Nanobody design against a SnoaL-like domain-containing protein from Corynebacterium

Target sequence: MTDCQKNPALTSVFRIRDAINSRNLTGLEELFTEDFLDLTDPSGSPRGVEGYMKTLEHFARTLGMHVEEEAIIETPDRIIARVTEHGKGVASIHGEEAAGRPYTIDAVHIFHTRGDLIAAHWGLRNSLDMLVQLGLVEPPRGRK

Starting nanobody, numbered sequentially along the chain like the target: EVQLVESGGGLVQAGGSLRLSCVASGITISNSILAWYRQPPGNERDWVATIFGGSTYYADSVKGRFTVSRDNAKNTLYLQMNSLEPEDTATYYCWDYDRQIWGQGTLVTVSS

Folding the sequences together gives this model.
Amino acid sequence: MTDCQKNPALTSVFRIRDAINSRNLTGLEELFTEDFLDLTDPSGSPRGVEGYMKTLEHFARTLGMHVEEEAIIETPDRIIARVTEHGKGVASIHGEEAAGRPYTIDAVHIFHTRGDLIAAHWGLRNSLDMLVQLGLVEPPRGRK
Amino acid sequence: EVQLVESGGGLVQAGGSLRLSCVASGITISNSILAWYRQPPGNERDWVATIFGGSTYYADSVKGRFTVSRDNAKNTLYLQMNSLEPEDTATYYCWDYDRQIWGQGTLVTVSS
């Protein structure tokens, strides 16, 4: 017999989704700890809240992203969201025209939580697949 | 009780190598964001490297010379330090970001 593990930051994770889907990120910074780290990009230094907010703006405005949650797994200090991200590009990406081109990809986001706040984020997205769908890169040669 | 214990420090000649260890107890390190920091004599603690899962991050001053890794079976975080320079002289600390806990440190001295 296992008690259900509840995470007080779950509402904050849903607010991020809703902010992206409504294109309104106003006040979203309050959901994160002051020392928040975005650990998604393994090739750079970890980004703070300001950097992560720029990523969310990019999702909402440049990619026209709509997020649908497929599964949520909670522990006392973690939230894992398996999602579908879809939309149509609404602006140029890397100097290439992407407006109006559809995409649909899967993603997983892991949020480290501290009380009702988000202290870190790591995400895995099918980014190459998305860029291929947007027409910004050619499909990989041969087998993947 | 969560504890982090560093070891492997010592005196090494410039150009040499050392591997530092940080043994964790009371936590499973694969679930944690872990980091190495260093404090040169008379200076503030500086960030060196961070590891979470398969993702690793490095300060510019150590990129290409230092490698952070972990061994989940031994619940141990490592810092492999190559091509050491006198400027790498410091007390090295491991840090558990999720629990906000420091180890007690291990001294590395690099002589010219």

All structures and binding effects here are computational predictions, not experimental measurements.

1. Note on Y97A with Q100L: predicted binding goes down sharply. In the starting binder, Y97 of CDR3 lies against target D35, L37 and A119 and hydrogen-bonds to the backbones of D35 and A119, while Q100 only grazes target D35 and R114. The mutant cannot be placed reliably on the target. Losing the ring is the likelier cause, although the two substitutions are not separated. The starting design remains the current lead.

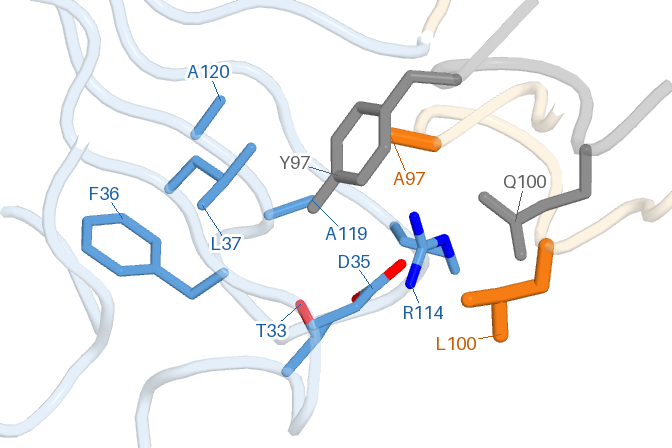
Y97A and Q100L near target D35, L37, R114 and A119, with old side chains gray, new ones orange and target residues blue. In every panel, a dashed line is a polar contact in that particular model; a bond that most other predictions lack is treated as absent in the text.

2. The form carrying F52T and Y97D is predicted to grip the target far less tightly. Binder F52, in CDR2, normally rests on target L39, H112 and W122. This mutant gives up both that ring and the one at 97, and no dependable binding mode emerges. Threonine covers much less surface, and aspartate would bring a negative charge close to target D35; either could hurt. Neither is kept.

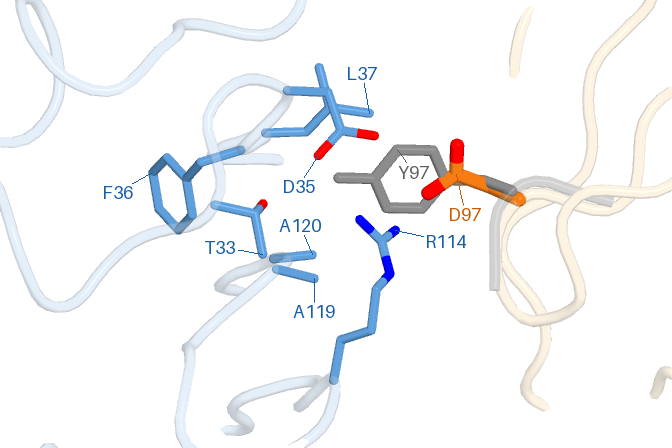
Y97D laid onto the earlier design's pose, with target D35, L37 and A119.

3. The F52V mutant's predicted affinity is much lower than that of the current lead, and its position on the target becomes uncertain. Here the substitution at 52 stands alone. Valine is hydrophobic but short and branched, so it probably cannot span target L39, H112 and W122 as a ring does. Hydrophobicity alone appears insufficient, and F52 stays.

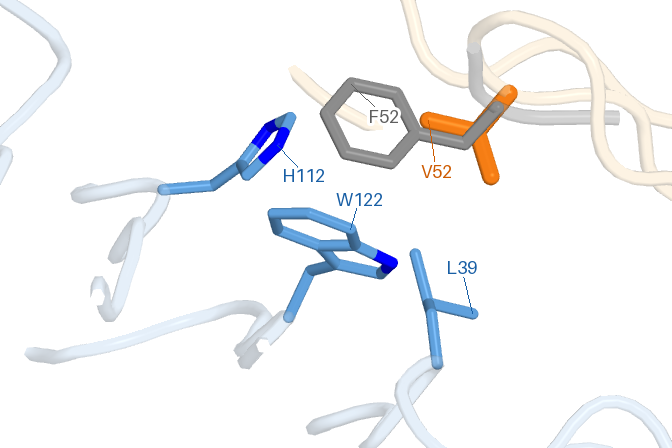
F52V beside target L39, H112 and W122.

4. Note on S32T with Y57L: predicted binding goes down. Binder S32, in CDR1, hardly reaches target R78, whereas Y57, in CDR2, covers target loop residues L39, D41, P42 and P46 and hydrogen-bonds to the L39 backbone. The mutant has no trustworthy arrangement to inspect. Prolines pack well against flat aromatic rings, so leucine may be a poor replacement, though T32 could contribute too. Both substitutions are dropped.

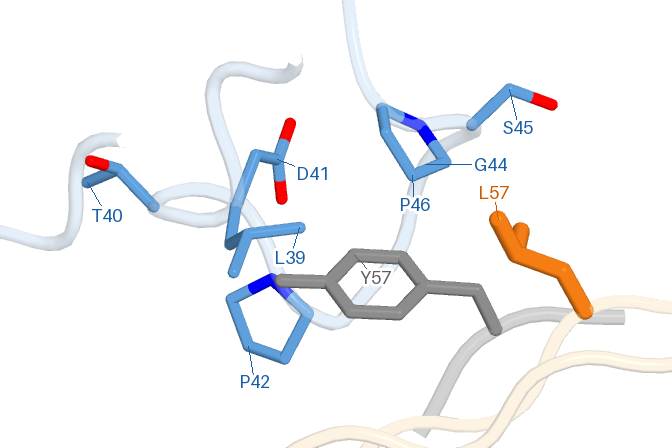
Y57L beside the target loop containing L39, D41, P42 and P46.

5. The form carrying F52Y and Y58T is predicted to grip the target far more tightly. Binder Y52 retains the packing on target L39, H112 and W122 and adds a hydrogen bond to H112. Position 58, also in CDR2, makes no lasting contact as either tyrosine or threonine. The new hydroxyl on an already well-seated ring is the natural explanation, but an indirect effect of T58 cannot be excluded. This mutant becomes the current lead, with both substitutions.

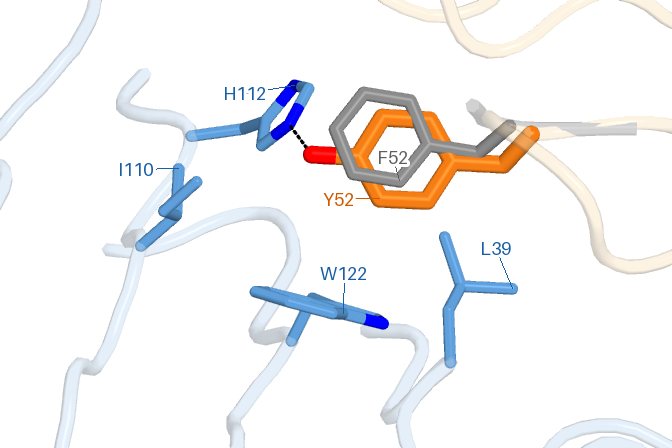
F52Y among target L39, I110, H112 and W122.

6. The D98E mutant's predicted affinity is much lower than the current lead's. Binder D98, in CDR3, forms a salt bridge with target R78 and a hydrogen bond with target H112; with glutamate, no convincing complex is obtained. The charge is unchanged and the side chain is just one methylene longer, which suggests that the carboxylate must sit at a precise distance from the backbone. D98 stays.

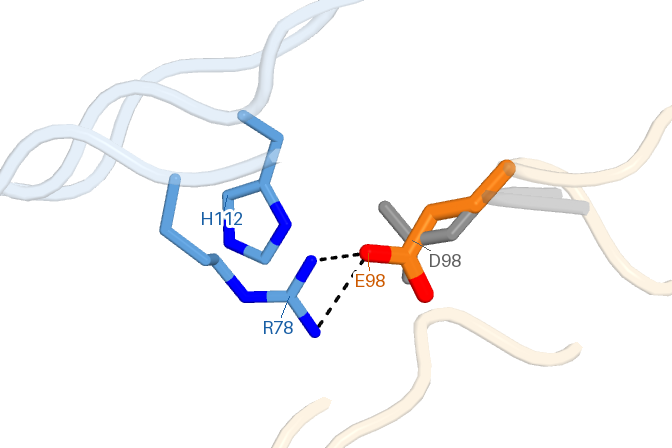
D98E next to target R78 and H112.

7. Note on Y57F: predicted binding goes up. Binder F57 still lies on target L39, P42 and P46, but gives up the hydrogen bond to the L39 backbone and a contact with target S45. Framework residue W47 of the binder meanwhile regains a contact with target P46 that it had in the starting design. The hydroxyl thus seems dispensable, and without it the loop may settle better against the two rings. Y57F joins the current lead.

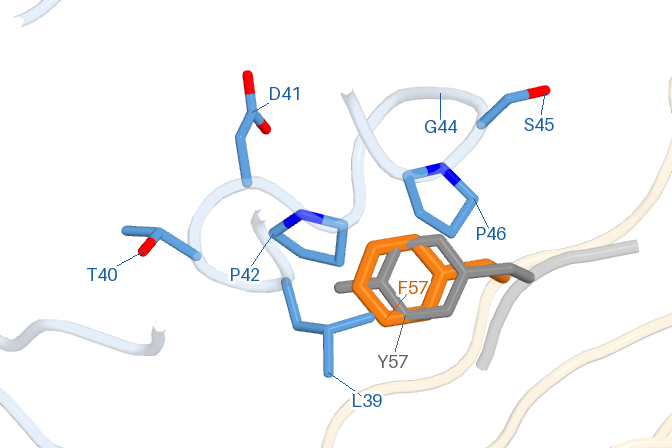
Y57F against target L39, P42, S45 and P46.

8. The form carrying Y52H and D98A is expected to grip the target much less tightly, and its docking is unresolved. Both original binder residues hydrogen-bond to target H112. Alanine can supply neither that bond nor the salt bridge to target R78, while histidine is smaller and more polar than tyrosine. The loss cannot be apportioned between them, and the current lead is unchanged.

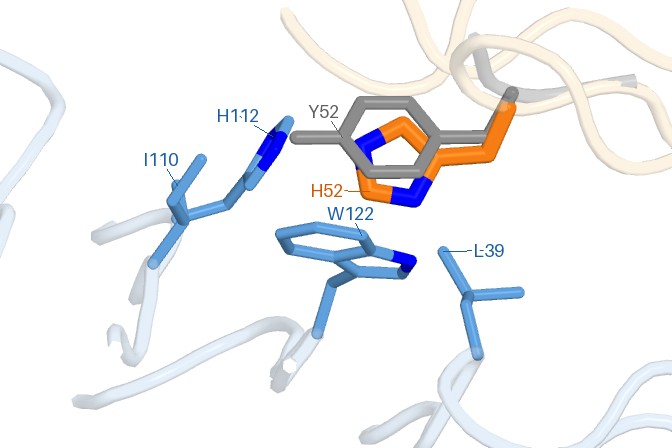
Y52H superimposed on the earlier design's pose, with target L39, H112 and W122.

9. With S55W and F57L together, predicted affinity is far below that of the current lead. In CDR2, binder S55 only brushes target P42 and W122, and W55 does pack against P42. However, L57 keeps only target P46, losing L39 and P42. Binder W47 also leaves P46, and binder Y97 loses a hydrogen bond to target D35. As in mutant 4, leucine may cover the loop poorly, though the bulky tryptophan could also shift the binder. Neither is carried forward.

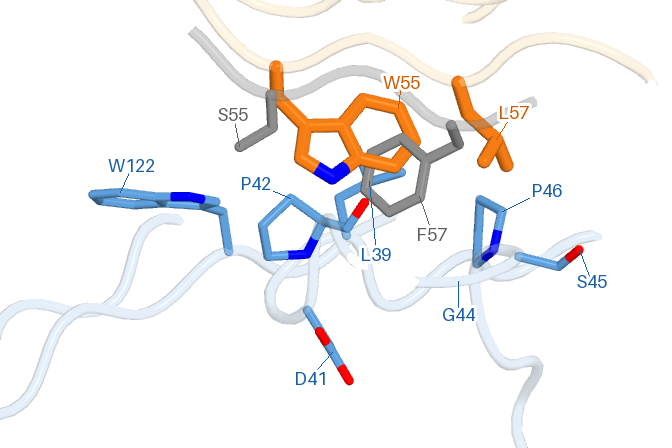
F57L and S55W near target L39, P42, P46 and W122.

10. Note on Y52N with Q100Y: predicted binding goes down steeply. In the current lead, binder Q100 rests against target R114, and Y52 bridges target L39, H112 and W122. The mutant yields no credible placement. Asparagine can form hydrogen bonds but lacks the reach and broad face of tyrosine, which could explain the result without telling us whether position 100 tolerates a ring. Both are discarded.

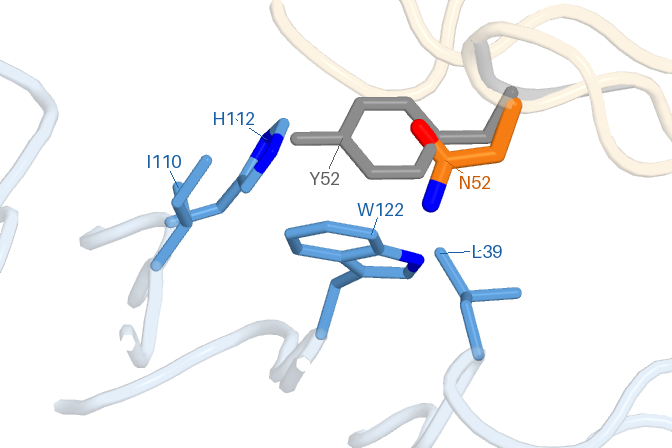
Y52N overlaid on the earlier design's pose, with target L39, H112 and W122.

11. The form carrying S32D and Y97F is predicted to grip the target more tightly. Where binder S32 made only glancing contact, D32 forms a salt bridge with target R78, the arginine that binder D98 also engages. Binder F97 preserves the packing on target D35, L37 and A119, while losing tyrosine's hydrogen bonds to D35 and A119. The added charge pair plausibly drives the gain, but Y97F might be helpful, neutral or a cost that is outweighed. Both enter the current lead.

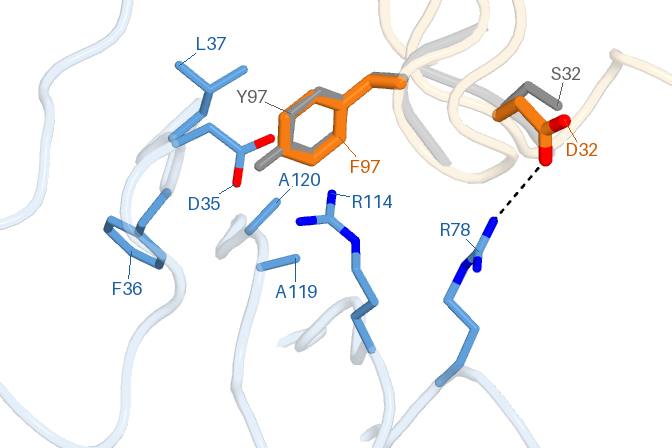
Y97F and S32D with target D35, L37, R78 and A119.

12. For the mutant combining Y52L and F97W, computed affinity is much lower than for the current lead. Binder L52 touches only target L39, losing W122 and both the packing and the hydrogen bond at H112. Binder W97 holds target D35 and L37 but loses A119, so a larger ring does not necessarily cover more of the site. Both positions lose contacts, and either may account for the decline. Y52 and F97 stay.

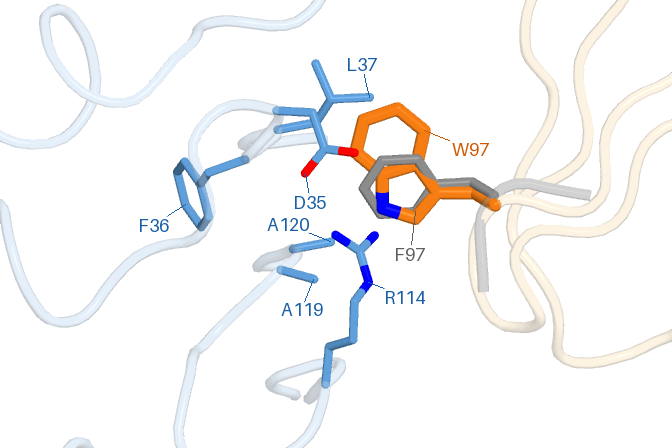
F97W beside target D35, L37 and A119.

13. Note on D98S: predicted binding goes down by a wide margin. The binder's serine scarcely meets target R78 and H112, and both the salt bridge and the hydrogen bond disappear. Although binder D32 is now available to pair with R78, it does not make up the loss. Read alongside D98E, this suggests that position 98 needs both the charge and the length of aspartate, which is retained.

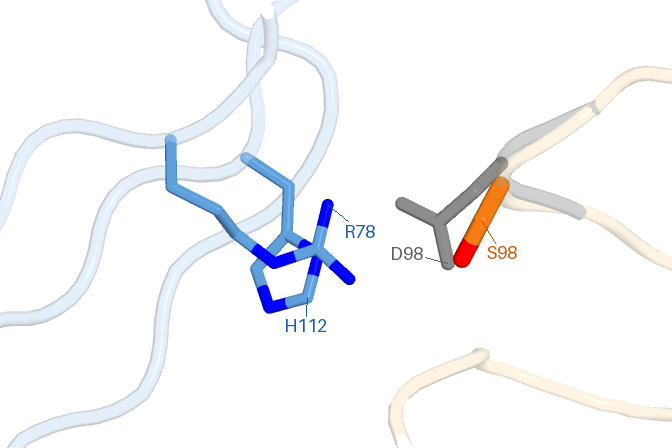
D98S near target R78 and H112.

14. The form carrying N31K and D98Y is modelled as gripping the target far less tightly, with no well-defined position on it. Binder N31, in CDR1, hydrogen-bonds to target R78 through its backbone, which lysine could in principle also do. But lysine brings a positive charge near that arginine, while tyrosine replaces the carboxylate at 98 with a bulky neutral group. The second change alone could well suffice. Neither is adopted.

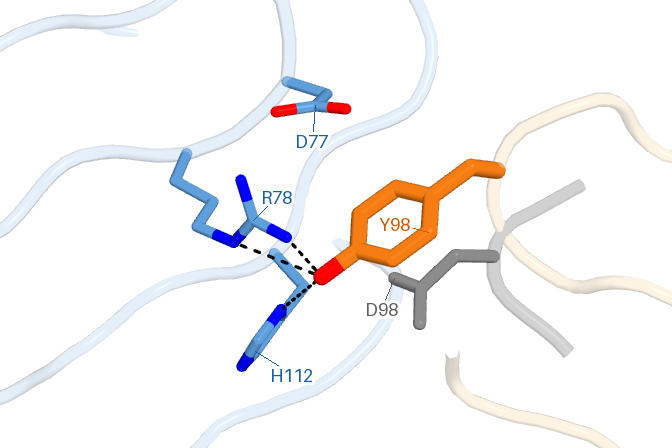
D98Y with target D77, R78 and H112.

15. With Y52Q and D98F, predicted affinity again falls far below the current lead's, and the geometry of the complex is left in doubt. Glutamine offers no ring to target L39, H112 and W122, and phenylalanine can neither pair with target R78 nor replace aspartate's hydrogen bond to H112. Both changes resemble earlier losses at these positions, so neither can be singled out. The current lead stands.

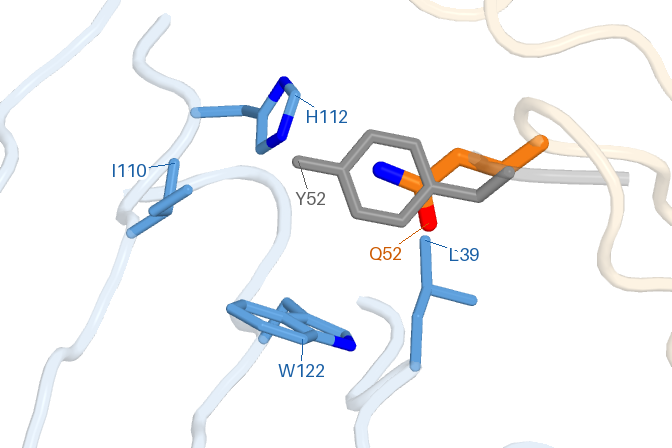
Y52Q placed on the earlier design's pose, with target L39, H112 and W122.

16. Note on I33T: predicted binding goes down markedly. Binder I33, in CDR1, lies against target L39 and H112, two residues that binder Y52 also covers. T33 keeps L39 but loses H112, and a new contact between binder F57 and target D41 does not compensate. Threonine is branched like isoleucine, but shorter and polar, so it probably leaves this hydrophobic cluster incompletely filled. I33 stays.

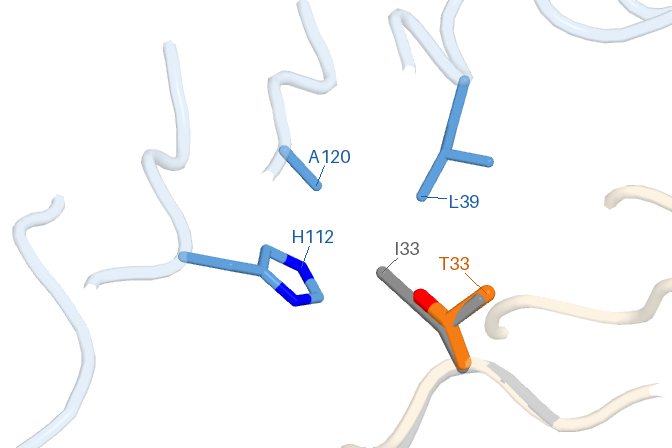
I33T beside target L39, H112 and A120.

The best design overall is mutant 11, which carries S32D, F52Y, Y57F, Y58T and Y97F. It is predicted to bind far better than the starting nanobody, and its interface is modelled with confidence.

Final sequence: EVQLVESGGGLVQAGGSLRLSCVASGITISNDILAWYRQPPGNERDWVATIYGGSTFTADSVKGRFTVSRDNAKNTLYLQMNSLEPEDTATYYCWDFDRQIWGQGTLVTVSS

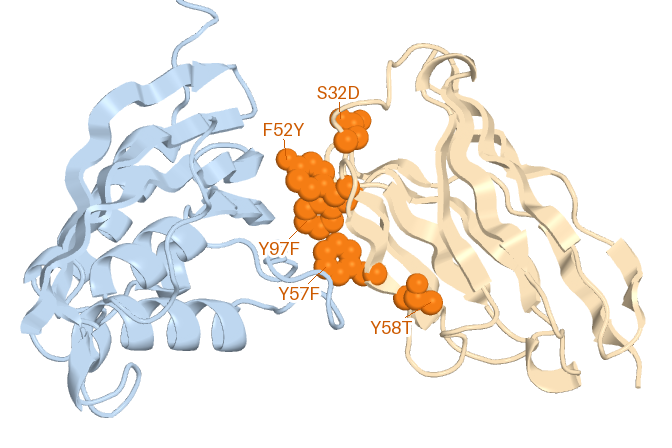
The whole final complex, with the target pale blue, the binder pale orange and the side chains that differ from the start as orange spheres.

What does this target want from a binder? On its strands, the predictions favor an aromatic ring at binder position 52, preferably tyrosine, which covers H112, W122 and the neighboring loop residue L39 and hydrogen-bonds to H112. Beside it they favor the hydrophobic bulk of binder I33. Target R78 is best met by acidic side chains: aspartate at binder position 98, which also bonds to H112, and probably a second aspartate at 32, alongside the backbone hydrogen bond from binder N31.

Around this center, the predictions favor phenylalanine at binder position 57 against target L39, P42 and P46, with binder W47 resting on target S45 and P46. Position 97 suits phenylalanine or tyrosine against target D35, L37 and A119. Binder Q100 contacts target R114 and binder T58 makes no lasting contact, but neither position is tested alone.

The clearest things to avoid, each predicted from a single substitution, are valine at binder position 52, threonine at 33, and glutamate or serine at 98. Other replacements for tyrosine at 52, leucine at 57, and alanine, aspartate or tryptophan at 97 also look unfavorable, though only in paired substitutions. Overall, the predictions favor keeping the six-membered rings and the short acidic anchor, and refining them by changes as small as one hydroxyl.